The target is an archaeal transcriptional regulator of the Lrp/AsnC family, or possibly a single domain of one. The site considered here spans a helical stretch, the loop that follows it and a β-strand, and the binder is a nanobody (VHH) of 119 residues.

The target sequence is: MTTKGLIGIKALDPDTVIDELEGKDEVVFVAKVDSLHDVVAFVEHENMKALSKFVFFTIRAIPGVKNTETTIMLDE

The starting nanobody sequence is: EVQLVESGGGLVQPGGSLRLSCAASGRTSSLYTVGWFRQAPGQEREFVALIFWDDGDTDYSDSAKGRFTISRDNAKNTVYLQMNSLKPEDTGVYFCAATDSGFYTPDYWGQGTQVTVSS

In silico complex, binder last:
């Protein structure tokens, strides 16, 4: 019924990304990481289109976000 | 490996119109969303509009609704942003941006095209 994605985020200010995402219902968790990306967000949306809008409209618009990479979770 | 090249920017008077183009090349069949962001000097980058590659569905920021229209041509490799009723507040560098579909959705960005609204 829902689409789940793990979003890797490269950002100049990871704390800003955490602050922007933590309160959103669509975000299951968000955390700083030590990898190619600076933040990882696990998100859940009603479908792939809604998830893509969240990445494009919300995540990529956060000040300092350089890049995102989305991995779609397979439910089964 | 998608390349995005923006064009169509320029100087226009308040109330004028411009049409920006974003030419996509490479593995364009994998694209999922294409859209536009803008950044004014000293300001954060902001979302303007997006279009879904498969069905042509669109979404707009509040500042763009009613004035800007995002579209793509029948060739399916170029996205346009028709900007009408331009205001000085619309001044900035306009970037084309895209995501692809599938398990991995990397960012693609163009280099930007300058839009200046001034008398």
């Amino acid at each position: 019924m829902t689409t789940k994605g793990l979003i890797g985020i490269k950002a100049l200010d990871p704390d800003t990304v955490i602050d922007e995402l933590e309160g959103k219902d669509e975000v299951v968790f968000v955390a700083k990481v030590d990898s190619l990306h600076d933040v990882v967000a696990f998100v859940e949306h009603e479908n792939m289109k809604a998830l893509s809008k969240f990445v494009f409209f919300t995540i990529r618009a956060i000040p300092g976000v350089k890049n995102t990479e989305t991995t779609i979770m397979l439910d089964e | 490996e998608v390349q995005l090249v923006e064009s169509g920017g320029g100087l226009v008077q308040p109330g004028g119109s411009l049409r920006l183009s974003c030419a996509a090349s490479g593995r364009t069949s994998s694209l999922y969303t294409v859209g536009w962001f803008r950044q004014a000097p000293g300001q954060e980058r902001e979302f303007v509009a997006l279009i879904f590659w498969d069905d042509g569905d669109t979404d707009y920021s509040d500042s763009a609704k009613g004035r800007f229209t995002i579209s793509r041509d029948n060739a399916k490799n170029t996205v346009y942003l028709q900007m009408n009723s331009l205001k000085p507040e619309d001044t900035g560098v306009y970037f084309c941006a895209a995501t692809d579909s599938g398990f991995y959705t990397p960012d693609y960005w163009g280099q930007g095209t300058q839009v200046t609204v001034s008398s």

Residues are numbered sequentially along each chain, without an antibody numbering scheme. The target's helical stretch presents K49 and K53, the aromatic pair F56 and F57, and R60, while its strand includes N67 to I72. In the starting design, the nanobody's framework residues F37 and F47 lie against target F56, CDR2 faces the lysines, and CDR3 runs along the strand. All structures and changes in binding described here come from computation, and none is a laboratory measurement. Each variant is made from the best design so far and compared with it.

The first variant combines A97R and Y104K in CDR3. A97 rests against target F56, and Y104 lies against target E69 and hydrogen-bonds to it. The variant is predicted to bind less tightly than the starting design, and the model cannot place it reliably. Arginine may be too large for the space beside F56, but the two substitutions cannot be judged separately.

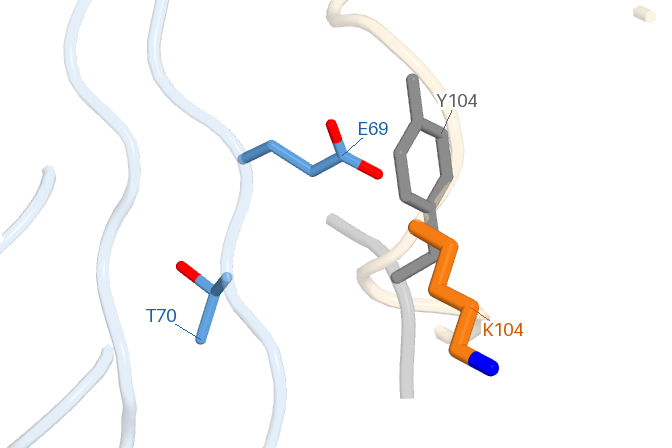
Y104K near target E69 and T70, with the old side chain in gray, the new one in orange and the target's residues in blue. These views use one predicted model apiece and draw its polar contacts as dashes; only those that persist from model to model count as bonds in the text.

D55N and Y108R alter a CDR2 aspartate that forms a salt bridge with target K49 and a CDR3 tyrosine that grazes target R60. Together they lower the predicted affinity, and no dependable binding geometry emerges. Both make the binder more positive opposite basic residues, which is a plausible cause.

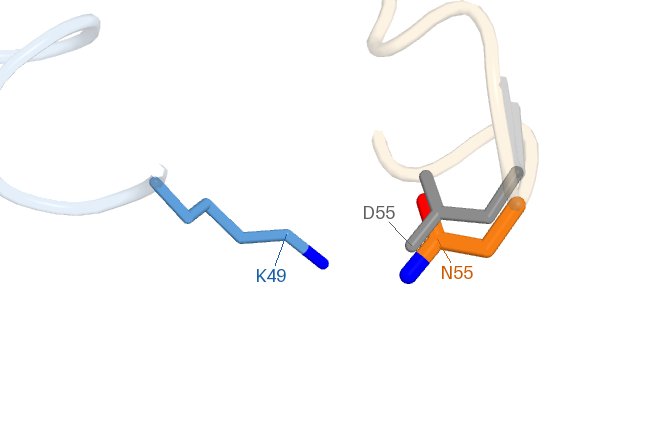
D55N beside target K49.

G35M replaces a CDR1 glycine in marginal contact with target F56, and the accompanying Y104N replaces the tyrosine bonded to target E69. In the model this looks like a worse binder, with an uncertain position on the target. Crowding near F56 and loss of the tyrosine's contacts are both possible explanations.

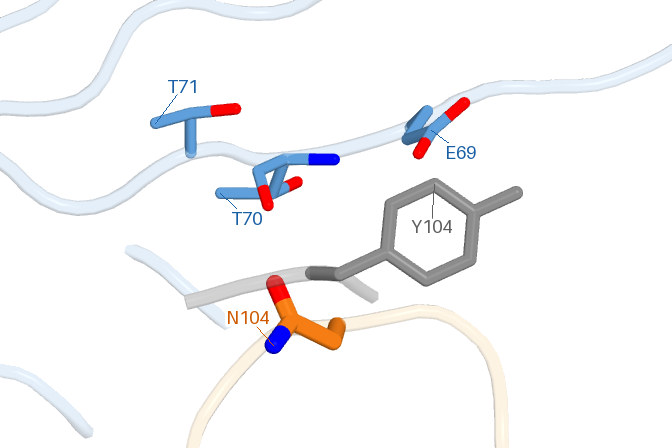
Y104N with target E69, T70 and T71.

The pair T99Y and T105S changes two CDR3 threonines. T99 lightly touches target F56 and R60, while T105 makes a backbone hydrogen bond with target T70. Carrying both, the binder is expected to bind worse, and its placement is unresolved. Serine can make the same backbone bond, so suspicion falls more on the bulky tyrosine, although neither is tested alone.

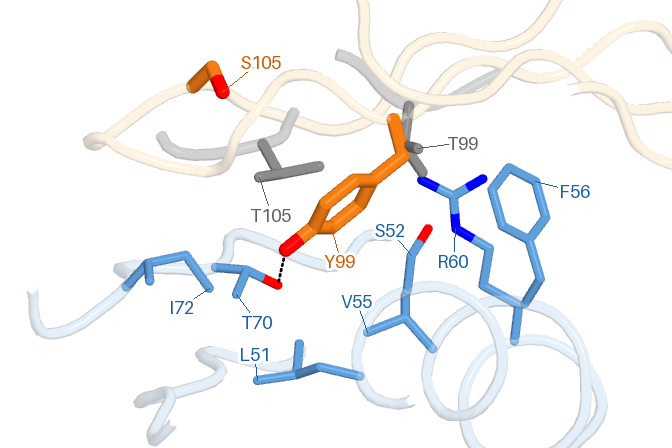
T99Y and T105S among target residues including S52, F56, R60 and T70.

T99E changes the same lightly engaged threonine, together with F103R, which replaces a phenylalanine lying against target L74. The pair is predicted to make a better binder. E99 hydrogen-bonds to target S52 and lies along V55 and F56, and R103 keeps the contact with L74. Elsewhere, binder T33 gains contacts with target S52 and F56, and binder W109 with target R60. Closer seating against the helix may explain the gain, though credit cannot be divided between the substitutions. Both are carried forward.

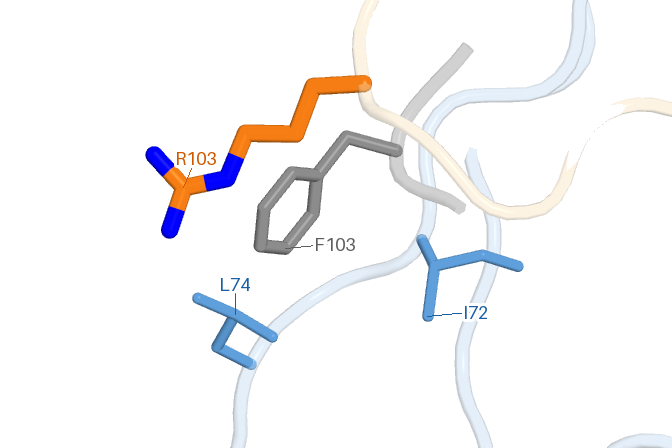
F103R beside target I72 and L74.

The next variant carries Y32L and D107T. In CDR1, Y32 contacts target M48 and S52 and hydrogen-bonds to the backbone of K49. In CDR3, D107 forms a salt bridge with target R60, touches N67 and hydrogen-bonds to T68. The combination appears unfavorable to predicted binding and yields no reliable complex. Losing the tyrosine hydroxyl, the aspartate's charge or both could account for this.

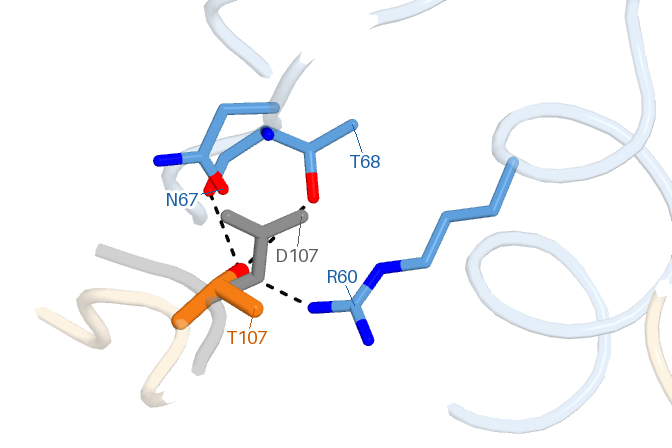
D107T with target R60, N67 and T68.

D57W and D107Q replace the aspartates that pair with target K49 and R60, respectively. The modelled complex is much weaker than that of the best design so far, and its geometry is uncertain. Removing negative charge at both ends of a basic helix is a likely reason, and the bulk of tryptophan may add to it.

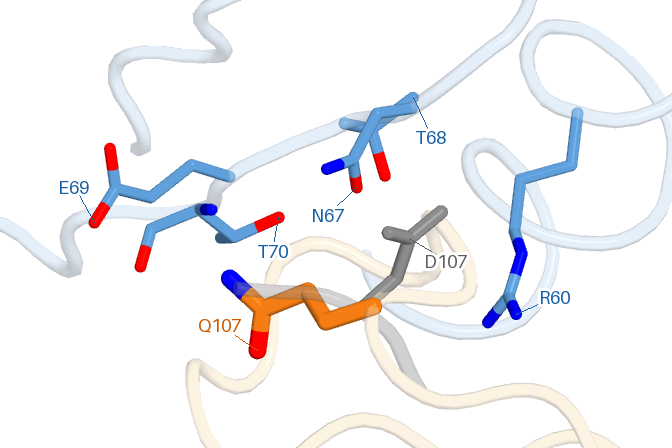
D107Q, laid onto the earlier design's pose, near target R60 and N67 to T70.

G35N and R103L change the glycine at the edge of target F56 and the arginine resting on target L74. Predicted affinity falls sharply, and the model finds no convincing arrangement. Leucine would seem a reasonable partner for L74, so the contacts offer little explanation, although this is again a variant that adds a side chain at position 35.

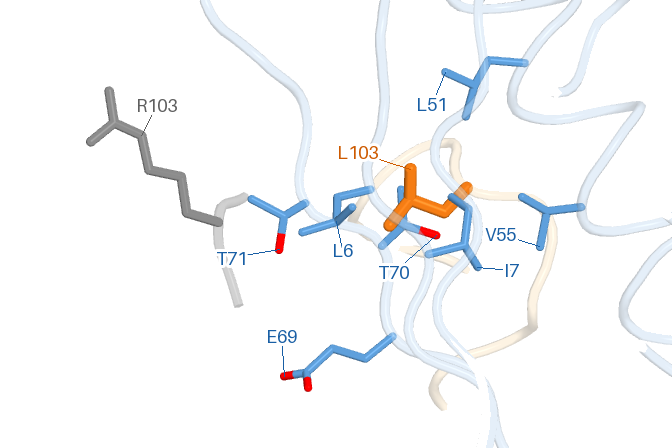
R103L, laid onto the earlier design's pose, with target residues including V55, E69, T70 and T71.

D57I changes only one residue, a CDR2 aspartate that pairs with target K49. The variant looks like a worse binder in the prediction and cannot be positioned with confidence. Isoleucine offers nothing to the lysine's charge, which suggests that this salt bridge matters even with binder D55 still present.

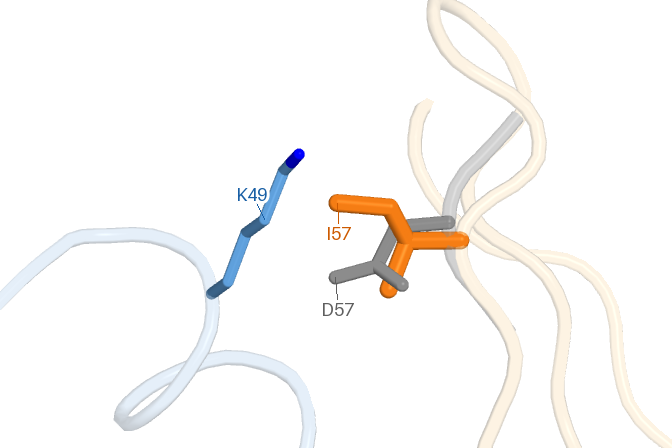
D57I opposite target K49.

T33V exchanges a hydroxyl for a methyl group in CDR1, where T33 hydrogen-bonds to target S52 and leans on F56. With it, the binder is predicted to bind better. V33 gives up the hydrogen bond but stays against F56, while binder E99 gains a salt bridge with target R60 and binder Y104 regains its hydrogen bond to target E69. A nonpolar group of the same shape probably suits the neighboring aromatic ring better. The substitution is retained.

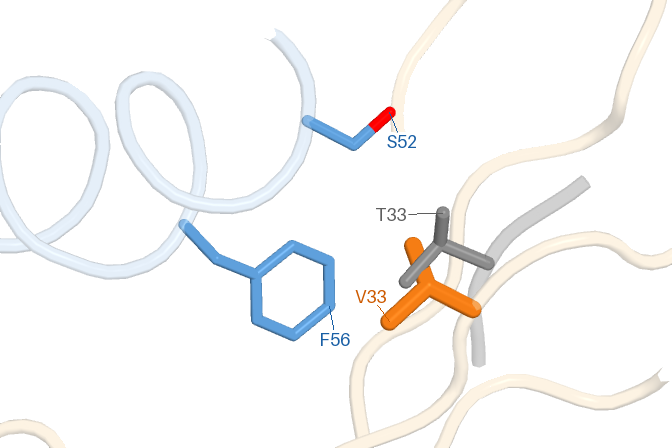
T33V beside target S52 and F56.

L50F and F52I rearrange the hydrophobic side chains of CDR2, where L50 touches target F56 and F52 lies across target K49, S52 and K53. They are predicted to leave a poorer binder. F50 contacts K53 instead of F56, I52 reaches only K49, and binder F47 also loses F56. The pair appears to loosen the packing around that ring while covering less of the helix from position 52.

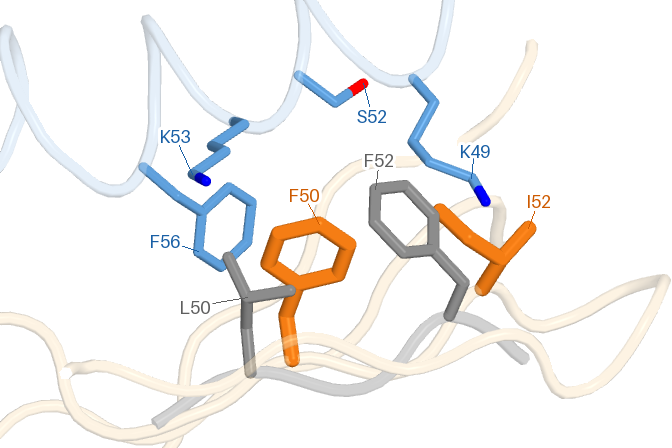
L50F and F52I against target K49, S52, K53 and F56.

Y104N now appears alone, replacing the tyrosine that lies against and hydrogen-bonds to target E69. It is unfavorable to computed binding. N104 bonds to target T71 instead, and the contacts of binder E99 with target V55 and of binder D107 with target N67 are reduced. Asparagine is probably too short to cover E69, and its new bond does not seem to compensate.

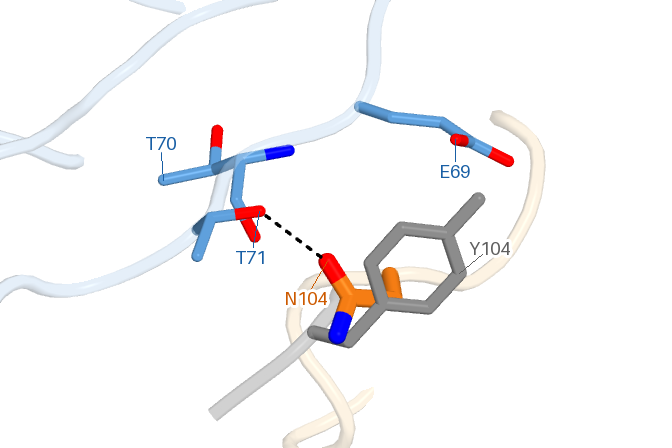
Y104N alongside target E69, T70 and T71.

L50F is next paired with F52H, again changing the leucine on target F56 and the phenylalanine across target K49, S52 and K53. This variant is predicted to bind far less tightly, with no trustworthy placement. The drop is larger than with F52I, suggesting that a polar ring is a particularly poor cover for the aliphatic parts of the lysines, at least alongside F50.

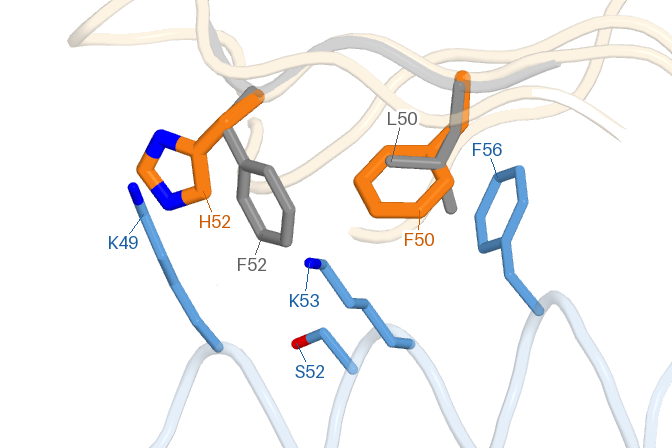
L50F and F52H, laid onto the earlier design's pose, with target K49, S52, K53 and F56.

D107N removes the charge but keeps the shape of the aspartate that bridges to target R60 and hydrogen-bonds to target N67 and T68. It lowers the predicted affinity. N107 still hydrogen-bonds to R60 but leaves the strand, and binder R103 loses both its backbone bond to target I72 and its contact with L74. In this arrangement the charge seems to help hold CDR3 along the strand.

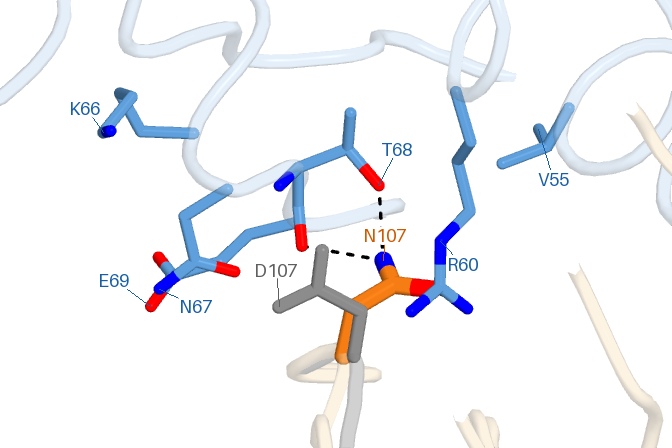
D107N among target residues including R60, N67 and T68.

A97M and G102S enlarge two small CDR3 residues, the alanine against target F56 and a glycine that brushes target I72. The modelled variant looks like a worse binder. M97 reaches both F56 and R60, but S102 makes no lasting contact, and binder Y32, E99 and T105 lose interactions with target S52, V55 and T70, respectively. Either added bulk or lost glycine flexibility could be displacing the loop.

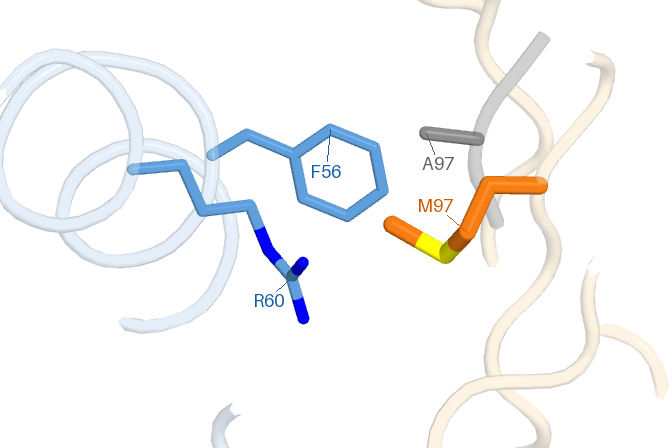
A97M beside target F56 and R60.

L50Q puts an amide in place of the CDR2 leucine that touches target F56. Carrying it, the binder is expected to bind much worse, and the model settles on no clear complex. A polar group is probably costly to bury against the ring, in keeping with the predicted benefit of valine at position 33.

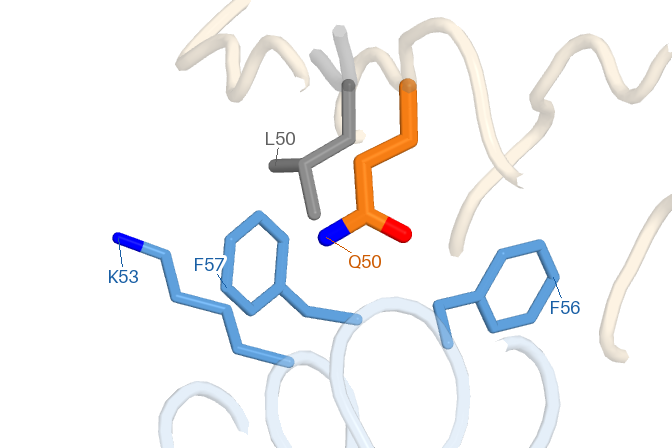
L50Q near target K53, F56 and F57.

D107M places a flexible, nonpolar side chain where the aspartate links target R60 to N67 and T68. It is predicted to give a poorer binder. M107 lies against target F56 and R60 without bonding to the strand, binder A97 loses F56, and binder R45 ends up close to the like-charged R60. As with asparagine, a neutral residue seems unable to anchor this part of the loop.

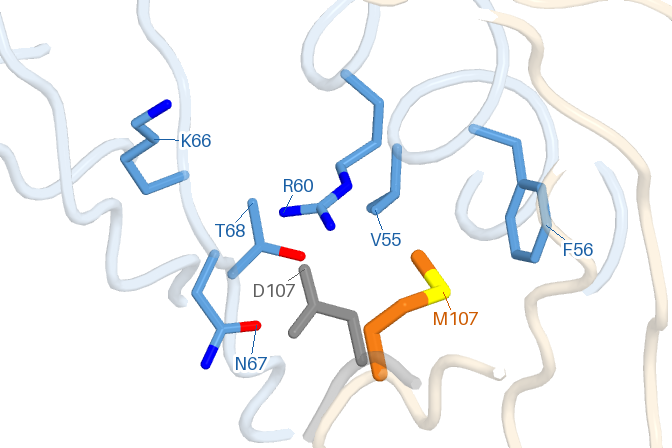
D107M among target residues including F56, R60, N67 and T68.

A98M and Y104R alter an alanine whose backbone hydrogen-bonds to target R60 and the tyrosine bonded to target E69. In the prediction, the pair is strongly favorable to binding. M98 only skims F56 and R60, and R104 rests against E69, a complementary charge, although no salt bridge is seen. Binder Y32 releases target M48 and S52, and CDR3 appears to slide along the strand. Binder R103 now makes its backbone bond with target T70 rather than I72, T105 pairs with target T68 and touches R60, and D107 lies against target K66. This new register may explain more than either side chain's own contacts, and neither substitution can be credited alone. Both are kept.

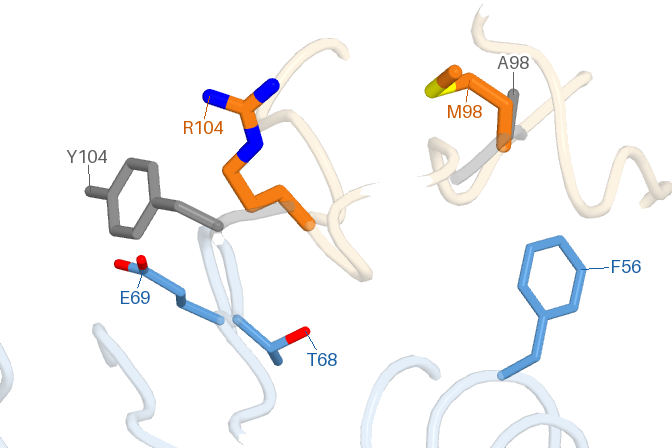
Y104R and A98M with target F56, T68 and E69, the old binder laid onto the new pose.

D59Y replaces a CDR2 aspartate that lies against target K53 and forms a salt bridge with it. The resulting complex is predicted to be much weaker than that of the best design so far. Y59 still touches K53 but cannot pair with its charge, binder F47 loses target F56, and binder R103 loses target T70 and I72. Binder D107 returns to target R60 and T68, so losing the charge pair, or adding bulk, may undo the shifted arrangement of CDR3.

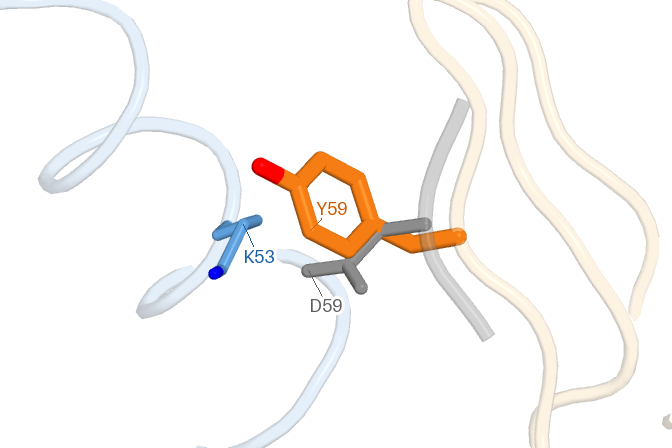
D59Y beside target K53.

The best design overall carries T33V, A98M, T99E, F103R and Y104R. It is predicted to bind far better than the starting nanobody, although confidence in its modelled interface is only moderate.

Its sequence is: EVQLVESGGGLVQPGGSLRLSCAASGRTSSLYVVGWFRQAPGQEREFVALIFWDDGDTDYSDSAKGRFTISRDNAKNTVYLQMNSLKPEDTGVYFCAMEDSGRRTPDYWGQGTQVTVSS

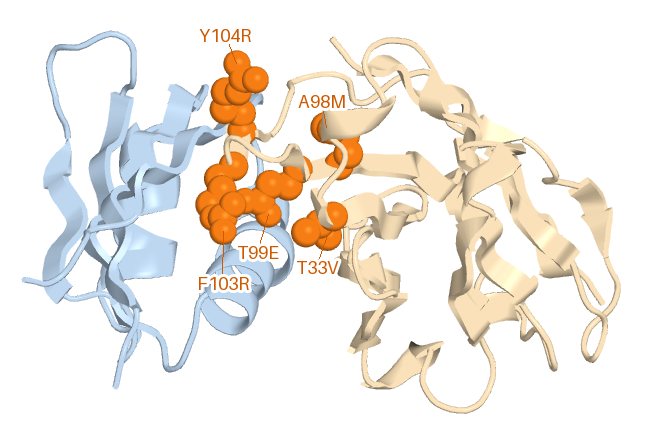
The whole final complex, with the target in pale blue, the binder in pale orange and the side chains that differ from the start as orange spheres.

Taken together, the predictions favor a binder that surrounds target F56 with closely fitting nonpolar side chains, here V33, F37, F47 and L50. Polar groups at positions 33 and 50 are disfavored, and no variant enlarging G35 or A97 improves the design, although these are tested only in pairs. Target K49 and K53 call for acidic partners, supplied by binder D55, D57 and D59, with the ring of F52 lying across the lysines. Every variant that removes one of these charges is predicted to bind worse.

Along the target strand, the predictions favor backbone pairing, from binder R103 to target T70 and from T105 to target T68, with a long side chain at position 104 to cover target E69. Binder E99, R103, M98 and R104 are supported as members of the pairs in which they arrive. Target R60 is best flanked by binder F37, T105 and W109, and aspartate is preferred at position 107 over every replacement tried, though those comparisons precede the shift of CDR3. The changes to avoid are those that neutralize the acidic residues, disturb the packing around F56 or draw CDR3 away from the strand.